Scientist: A methionine on the target, a STAS domain-containing protein from Streptomycetaceae, offers its flexible, nonpolar side chain to an 82-residue minibinder.

The target sequence is: MHVTTLIDATTAWIIPDGEIDQGALPKLHAVLEALPQDVTELVWDLQSTPFMDMAGLHLLVDPQPPTHPRHITVTGMHPQPLHLLHTAAQVFPTLGFTELLPDARAHEAA

The starting binder is: SLSREEKEQYFAEAMKRPRVRALWERLKREHGLSPEQQAEVVEKAMKLVVMMAEGEEASPAALDRFEGYALTVLRSVAAHLN

Predicted structure:
Amino acid sequence: MHVTTLIDATTAWIIPDGEIDQGALPKLHAVLEALPQDVTELVWDLQSTPFMDMAGLHLLVDPQPPTHPRHITVTGMHPQPLHLLHTAAQVFPTLGFTELLPDARAHEAA
Amino acid sequence: SLSREEKEQYFAEAMKRPRVRALWERLKREHGLSPEQQAEVVEKAMKLVVMMAEGEEASPAALDRFEGYALTVLRSVAAHLN
Repeated sequence: MHVTTLIDATTAWIIPDGEIDQGALPKLHAVLEALPQDVTELVWDLQSTPFMDMAGLHLLVDPQPPTHPRHITVTGMHPQPLHLLHTAAQVFPTLGFTELLPDARAHEAA
Repeated sequence: SLSREEKEQYFAEAMKRPRVRALWERLKREHGLSPEQQAEVVEKAMKLVVMMAEGEEASPAALDRFEGYALTVLRSVAAHLN
């Protein structure tokens, strides 16, 4: 898996190229560990990630272990990662998945 | 592609496979899961597997992929049950 990292001020953009599964986690962990400590915002850009498993999603929402909190956002989601995220927010309502959803005003009955 | 009900059937078959059974027995012991919690974990795991299996087709290899999905989601749900 190739990962592009772009840092602008205190914002890091992480742009994986490929599927985020168990095999991708070591690379993603290494990218996170290499981030400057003054990074306070982390943006996952998933434009090139057509598939994600649950282990990958847990890493995205809580990139362990931070020494100080970072604000996490996700953009560019394909249908399968978005549908998995939506279901994970229902299954784990307290783990922060809801905050990653692109539109909190989406119809609840949808 | 597989219907939701067919994906649920594949998940049920995956739960019978030796690797998944061994993991599930270990998780029940490690987290001290009550029978009620066990049912809750399985129900939540099934919902997640259905989303991981979006676009799957019936094939000889599909059961192997559902085994992998089950291994991943069971760990996740059992670890975050509280």

How do they meet?

Colleague: That methionine, M54, belongs to a largely hydrophobic target surface that includes F51, L84, V91, F92 and L95, alongside polar H58, Q80 and H83. The binder covers it with helices 3 and 4 and the loop between them. All the structures and effects here come from a structural model, so they are likely but unverified predictions.

Scientist: What does G68R, in the binder's helix 4, do?

Colleague: Predicted affinity increases, and the change is kept. Neither glycine nor arginine makes a lasting contact with the target, so contacts don't explain the gain. Arginine favors a helix more than glycine does, which may steady this segment.

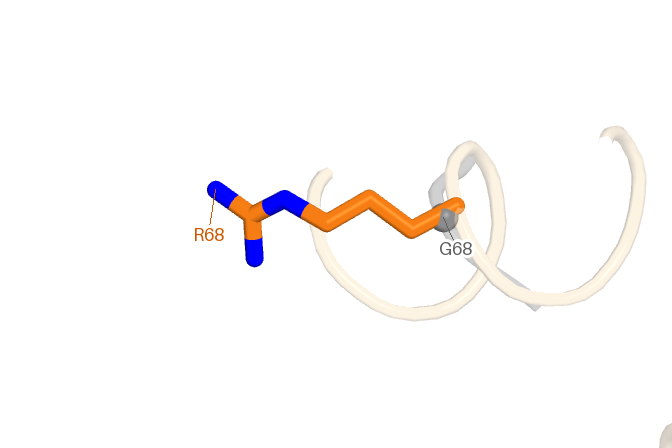
Binder change G68R, with the old residue gray and the new one orange; target residues, blue in close-ups, are too distant to appear here. Dashes in these pictures mark polar contacts in a single prediction; some don't hold up in repeat predictions, and the text doesn't count them.

Scientist: And L48H, in helix 3?

Colleague: Predicted binding is greatly reduced. The leucine nestles among the target's M54, T87, A88, V91 and F92, while the histidine mutant has no reliable placement on the target. A polar ring probably suits this greasy hollow poorly.

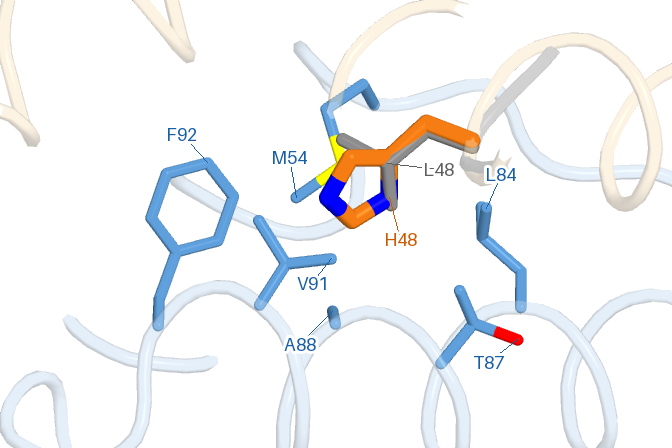
L48H overlaid on the earlier design's pose, with target M54, L84, T87, A88, V91 and F92.

Scientist: How does H80Q, in helix 4, fare?

Colleague: It is predicted to bind far worse. The histidine rests against target F92 and L95, and with glutamine the arrangement of the complex becomes uncertain. The flat ring may provide a packing surface that a flexible amide cannot.

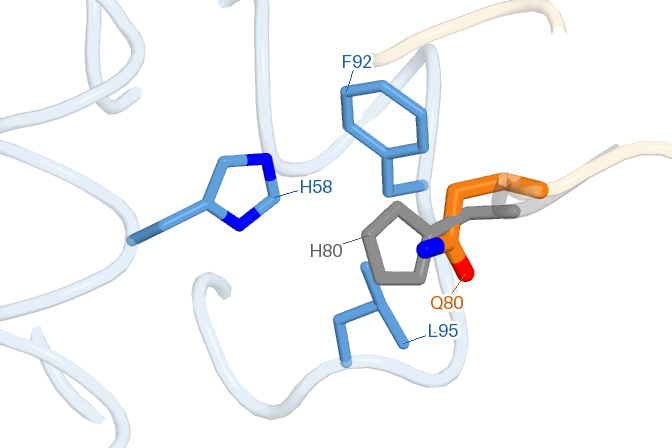
H80Q beside target H58, F92 and L95.

Scientist: What about K47F, in helix 3?

Colleague: The modelled interaction gets much weaker. Like the lysine, phenylalanine only grazes target T87, and the backbone of binder M51 loses a hydrogen bond to target Q80. The ring seems to disturb its neighborhood while adding little packing.

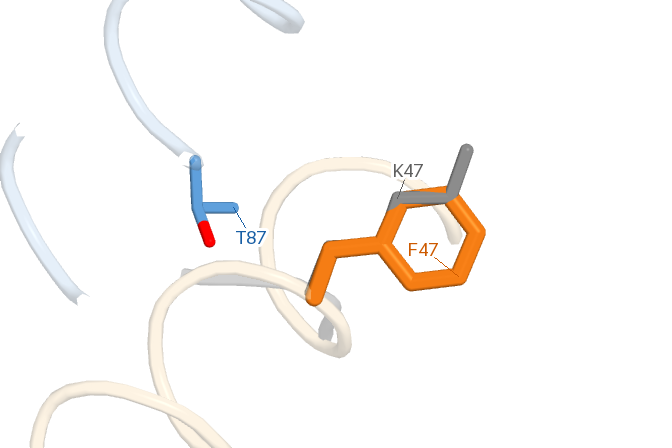
K47F with target T87.

Scientist: What happens with V73E, in helix 4?

Colleague: Predicted affinity decreases sharply. Both side chains lie against target M54, but the mutant loses the hydrogen bond from binder S76 to target H58. Holding a charge against nonpolar methionine is probably costly and may shift the helix.

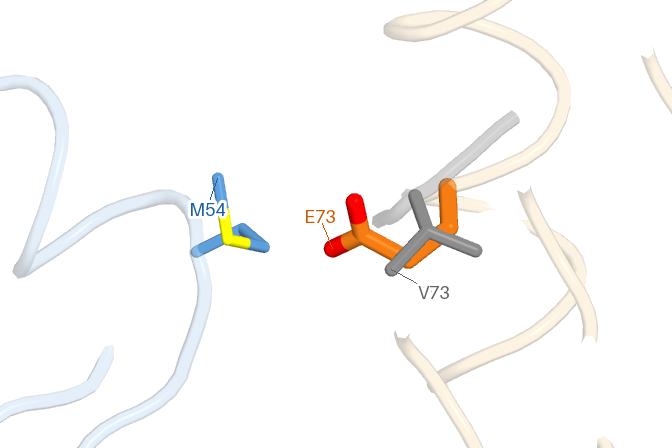
V73E next to target M54.

Scientist: Back at binder position 48, what does L48V do?

Colleague: The predicted effect is strongly negative. Leucine's fit against target M54, T87, A88, V91 and F92 gives way to an uncertain docking. Valine is also nonpolar, but it is shorter and branches nearer the backbone, so reach and shape appear to matter along with hydrophobicity.

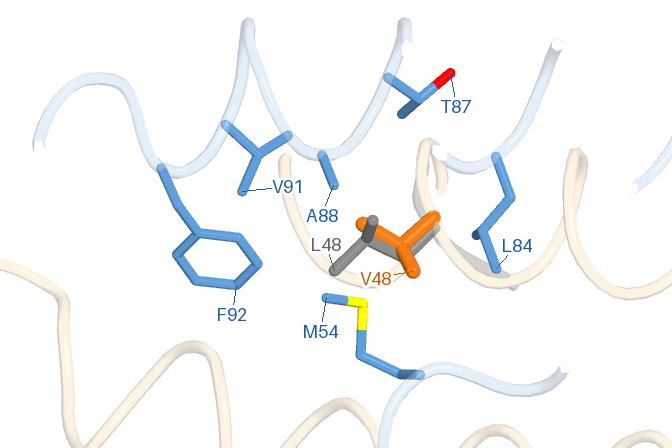
L48V among target M54, L84, T87, A88, V91 and F92.

Scientist: And the binder's K47Y?

Colleague: That mutant is predicted to bind much worse. Tyrosine makes fuller contact with target T87 than lysine does, but binder M51 loses its backbone hydrogen bond to target Q80, and binder E54 stops packing against target H83. As with phenylalanine, a large ring here may displace the nearby end of helix 3.

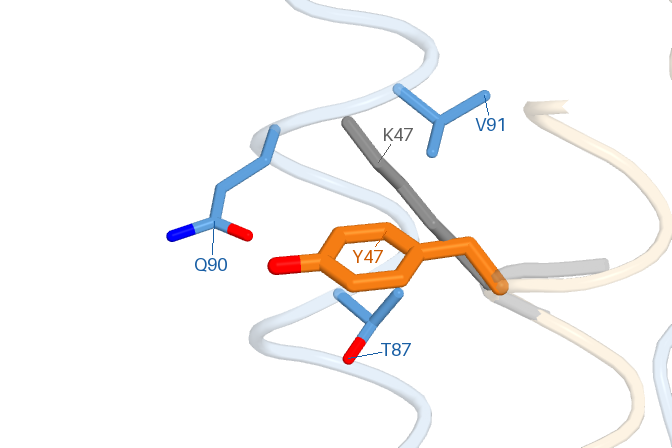
K47Y with target T87, Q90 and V91.

Scientist: What does M51A, in helix 3, do?

Colleague: Predicted binding is greatly improved, and M51A joins G68R in the best design so far. Alanine still touches target H83, L84 and T87. The backbone hydrogen bond to target Q80 passes from binder position 51 to binder M52, and binder K47 gains contact with target V91. The small side chain may let the helix settle more comfortably.

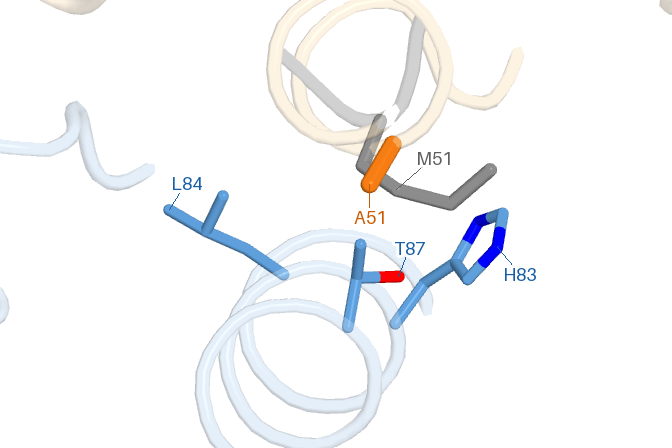
M51A facing target H83, L84 and T87.

Scientist: Next door on the binder, what about M52F?

Colleague: Predicted affinity decreases steeply. The binder's methionine lies against target D53 and L84 while its backbone bonds to Q80, and with phenylalanine no dependable complex emerges. A rigid ring probably cannot follow the space that a flexible chain fills.

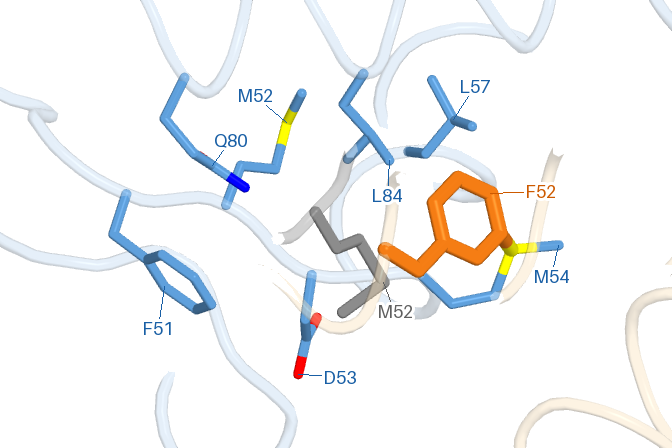
Binder change M52F with target F51, M52, D53, M54, L57, Q80 and L84.

Scientist: How does the binder do with A51L?

Colleague: The modelled interaction gets far weaker. Alanine fits against target H83, L84 and T87, whereas leucine leaves the binder's placement in doubt. Its branched bulk may be hard to accommodate there.

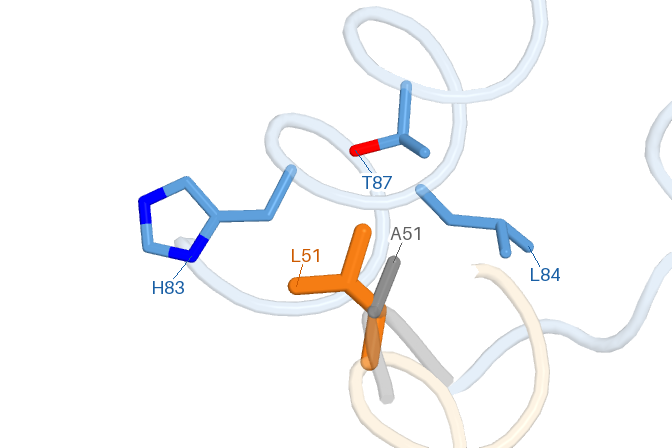
A51L beside target H83, L84 and T87.

Scientist: And A51Y at the same spot?

Colleague: Predicted binding is much reduced. Tyrosine keeps alanine's contacts with target H83, L84 and T87, but the backbone hydrogen bond to target Q80 moves from binder M52 back to position 51. Methionine gives that pattern too, suggesting a less favorable seating of the helix.

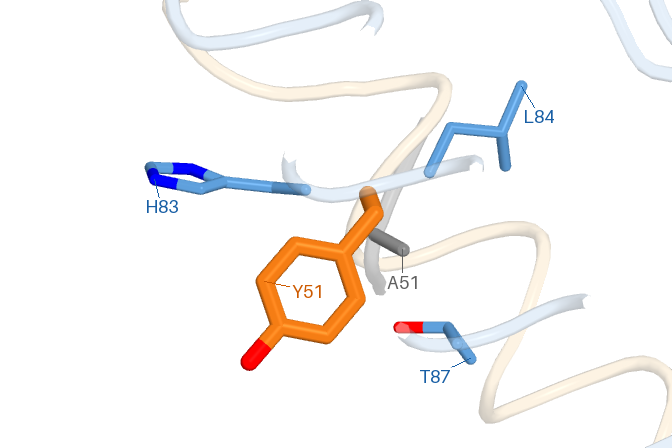
A51Y with target H83, L84 and T87.

Scientist: What is the effect of Y69Q, in helix 4?

Colleague: The predicted effect is large and negative. Tyrosine leans on target F51, while glutamine only brushes F51 and D53. Binder K47 also loses contact with target V91, binder T72 with target M54, and binder M52 loses its bond to target Q80. The aromatic pairing may help position the whole binder.

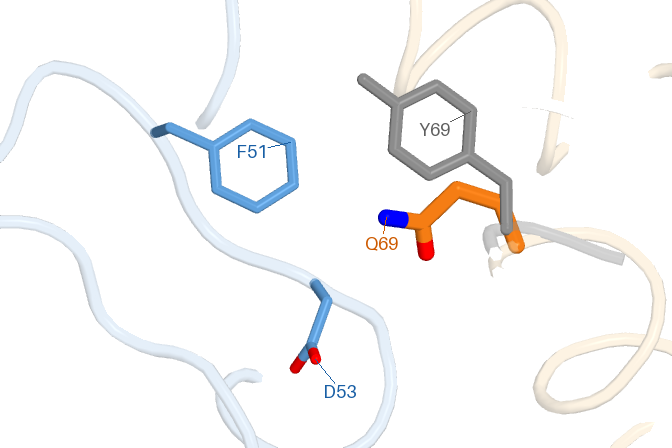
Y69Q near target F51 and D53.

Scientist: What about Y69R?

Colleague: It is predicted to bind far worse. Arginine holds no lasting contact with target F51 or anything else on the target, and binder K47 and T72 again come away from target V91 and M54, respectively. A long, charged chain apparently cannot stand in for the ring.

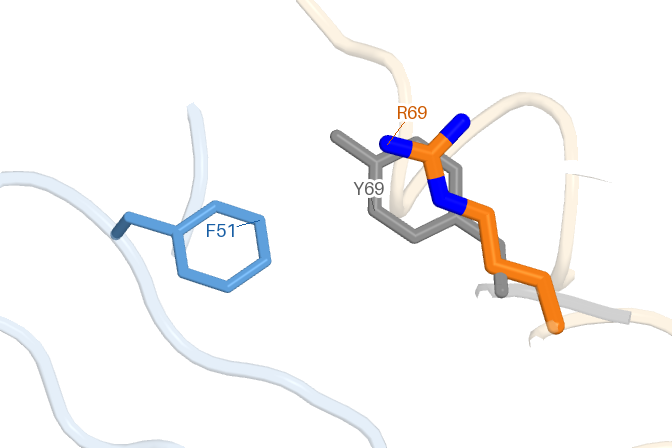
Y69R with target F51.

Scientist: And T72S, a turn along helix 4?

Colleague: The modelled interaction gets stronger, so T72S is carried forward with G68R and M51A. Threonine rests against target M54, whereas serine hydrogen-bonds to that residue's backbone. Binder M52 also gains contact with target F51 and M54. Dropping the methyl group may give the hydroxyl room to approach.

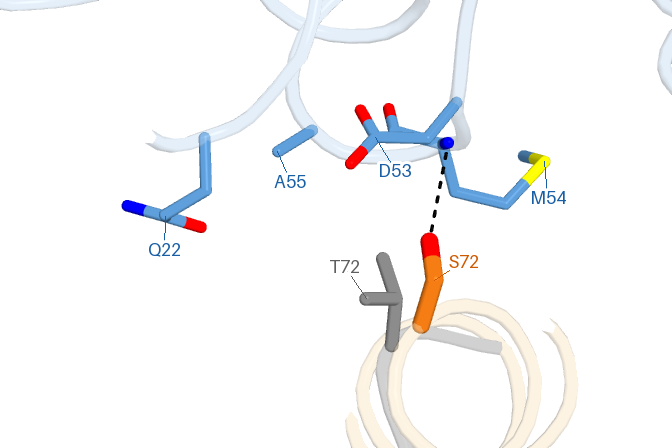
T72S with target Q22, D53, M54 and A55.

Scientist: What does K16E, in the binder's helix 1, do?

Colleague: Predicted binding is essentially unchanged, and lysine stays. Neither residue engages the target consistently, which probably explains why reversing the charge matters so little.

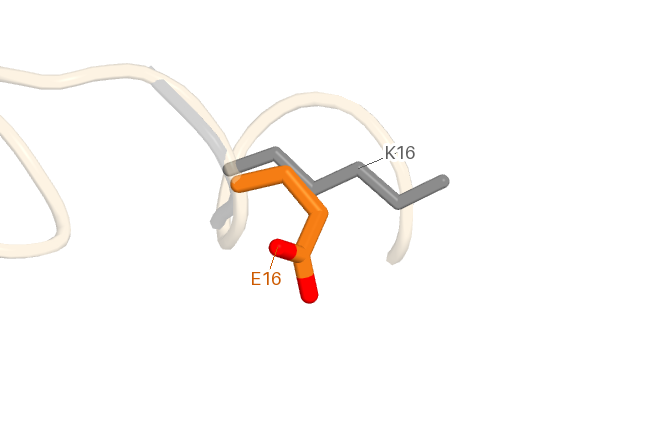
K16E, with no target residue near enough to be drawn.

Scientist: How about E54L, in the binder's loop after helix 3?

Colleague: Predicted affinity stays about level, so the change is not adopted. Glutamate touches target P79 and Q80 and hydrogen-bonds to H83, while leucine packs against those same residues. The added packing may offset the lost bond.

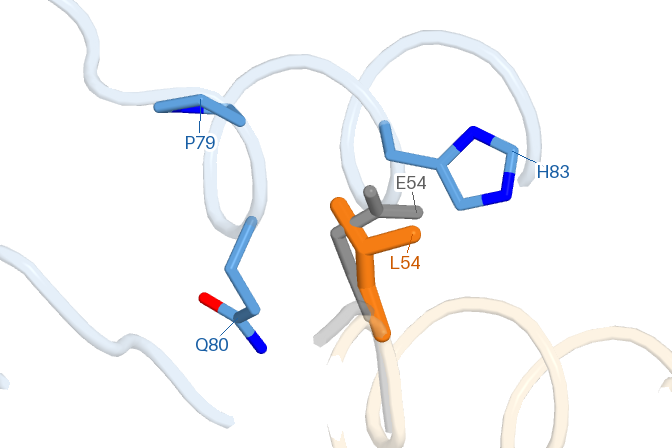
E54L beside target P79, Q80 and H83.

Scientist: And the binder's K47H?

Colleague: The predicted effect is roughly neutral, and K47 remains. Both residues just skim target T87 and V91. Histidine is smaller than phenylalanine or tyrosine and fairly polar, which may make it easier to tolerate, though those mutants also lack M51A and T72S.

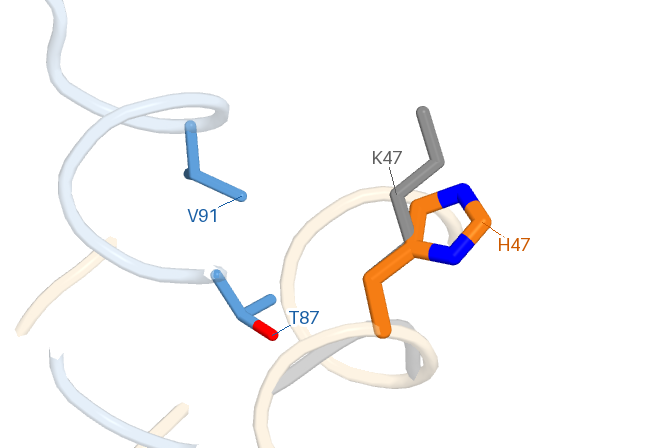
K47H with target T87 and V91.

Scientist: What happens to the binder with A51E?

Colleague: It is predicted to bind about as well, and the best design so far keeps alanine. Glutamate likewise meets target H83, L84 and T87, so size alone cannot explain this position. Its charged tip might turn toward water or H83 in a way that bulky hydrophobic groups don't, but the contacts leave that open.

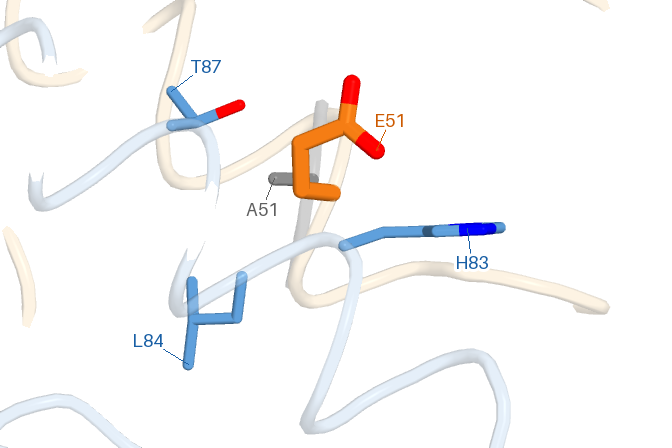
A51E facing target H83, L84 and T87.

Scientist: What does the binder's Y69N do?

Colleague: Predicted affinity decreases. Asparagine makes only glancing contact with target F51, where tyrosine packs. Target M54 also loses its contact with binder M52 and its backbone hydrogen bond to binder S72. Again, removing the ring seems to loosen neighboring interactions.

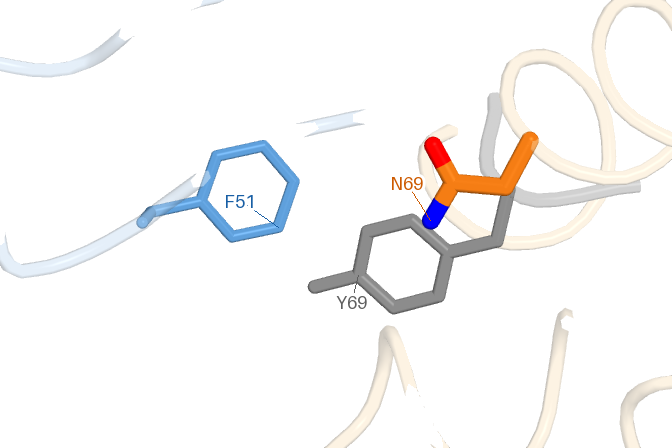
Y69N near target F51.

Scientist: Which design comes out best overall?

Colleague: The one carrying G68R, M51A and T72S. It is predicted to bind far better than the start, and its interface is modelled with confidence.

Its sequence is: SLSREEKEQYFAEAMKRPRVRALWERLKREHGLSPEQQAEVVEKAMKLVVAMAEGEEASPAALDRFERYALSVLRSVAAHLN

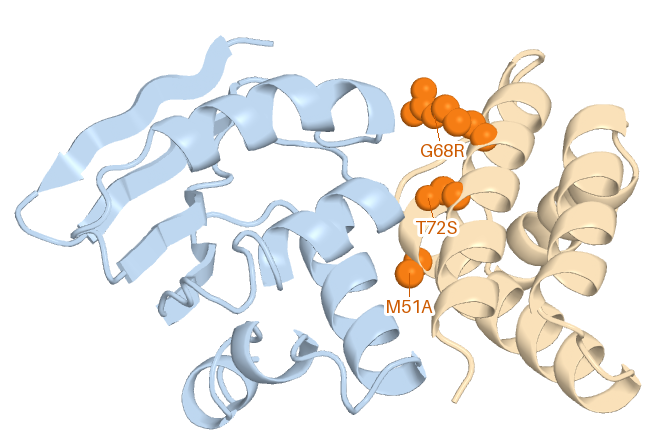
The whole final complex, with the target pale blue, the binder pale orange and the side chains changed by G68R, M51A and T72S as orange spheres.

Scientist: So what does this target want from a binder?

Colleague: The predictions favor closely fitted nonpolar packing supported by hydrogen bonds. On binder helix 3, that means leucine at 48 in the hollow between target M54 and F92, and flexible methionine at 52, with its backbone bonded to target Q80. Binder position 51 favors alanine and tolerates glutamate, while loop position 54 accepts glutamate or leucine.

On helix 4, they favor tyrosine at 69 against target F51, serine at 72 bonded to the backbone of target M54, and valine at 73. Serine at 76 bonds to target H58, and histidine at 80 lays its ring against target F92 and L95. Arginine is preferred to glycine at binder position 68, perhaps for helix stability.

The predictions argue against shortening the binder's L48 or making it polar, placing bulky hydrophobic residues at 51, putting large aromatic rings at 47 or 52, introducing a negative charge at 73, and giving up the rings at 69 or 80.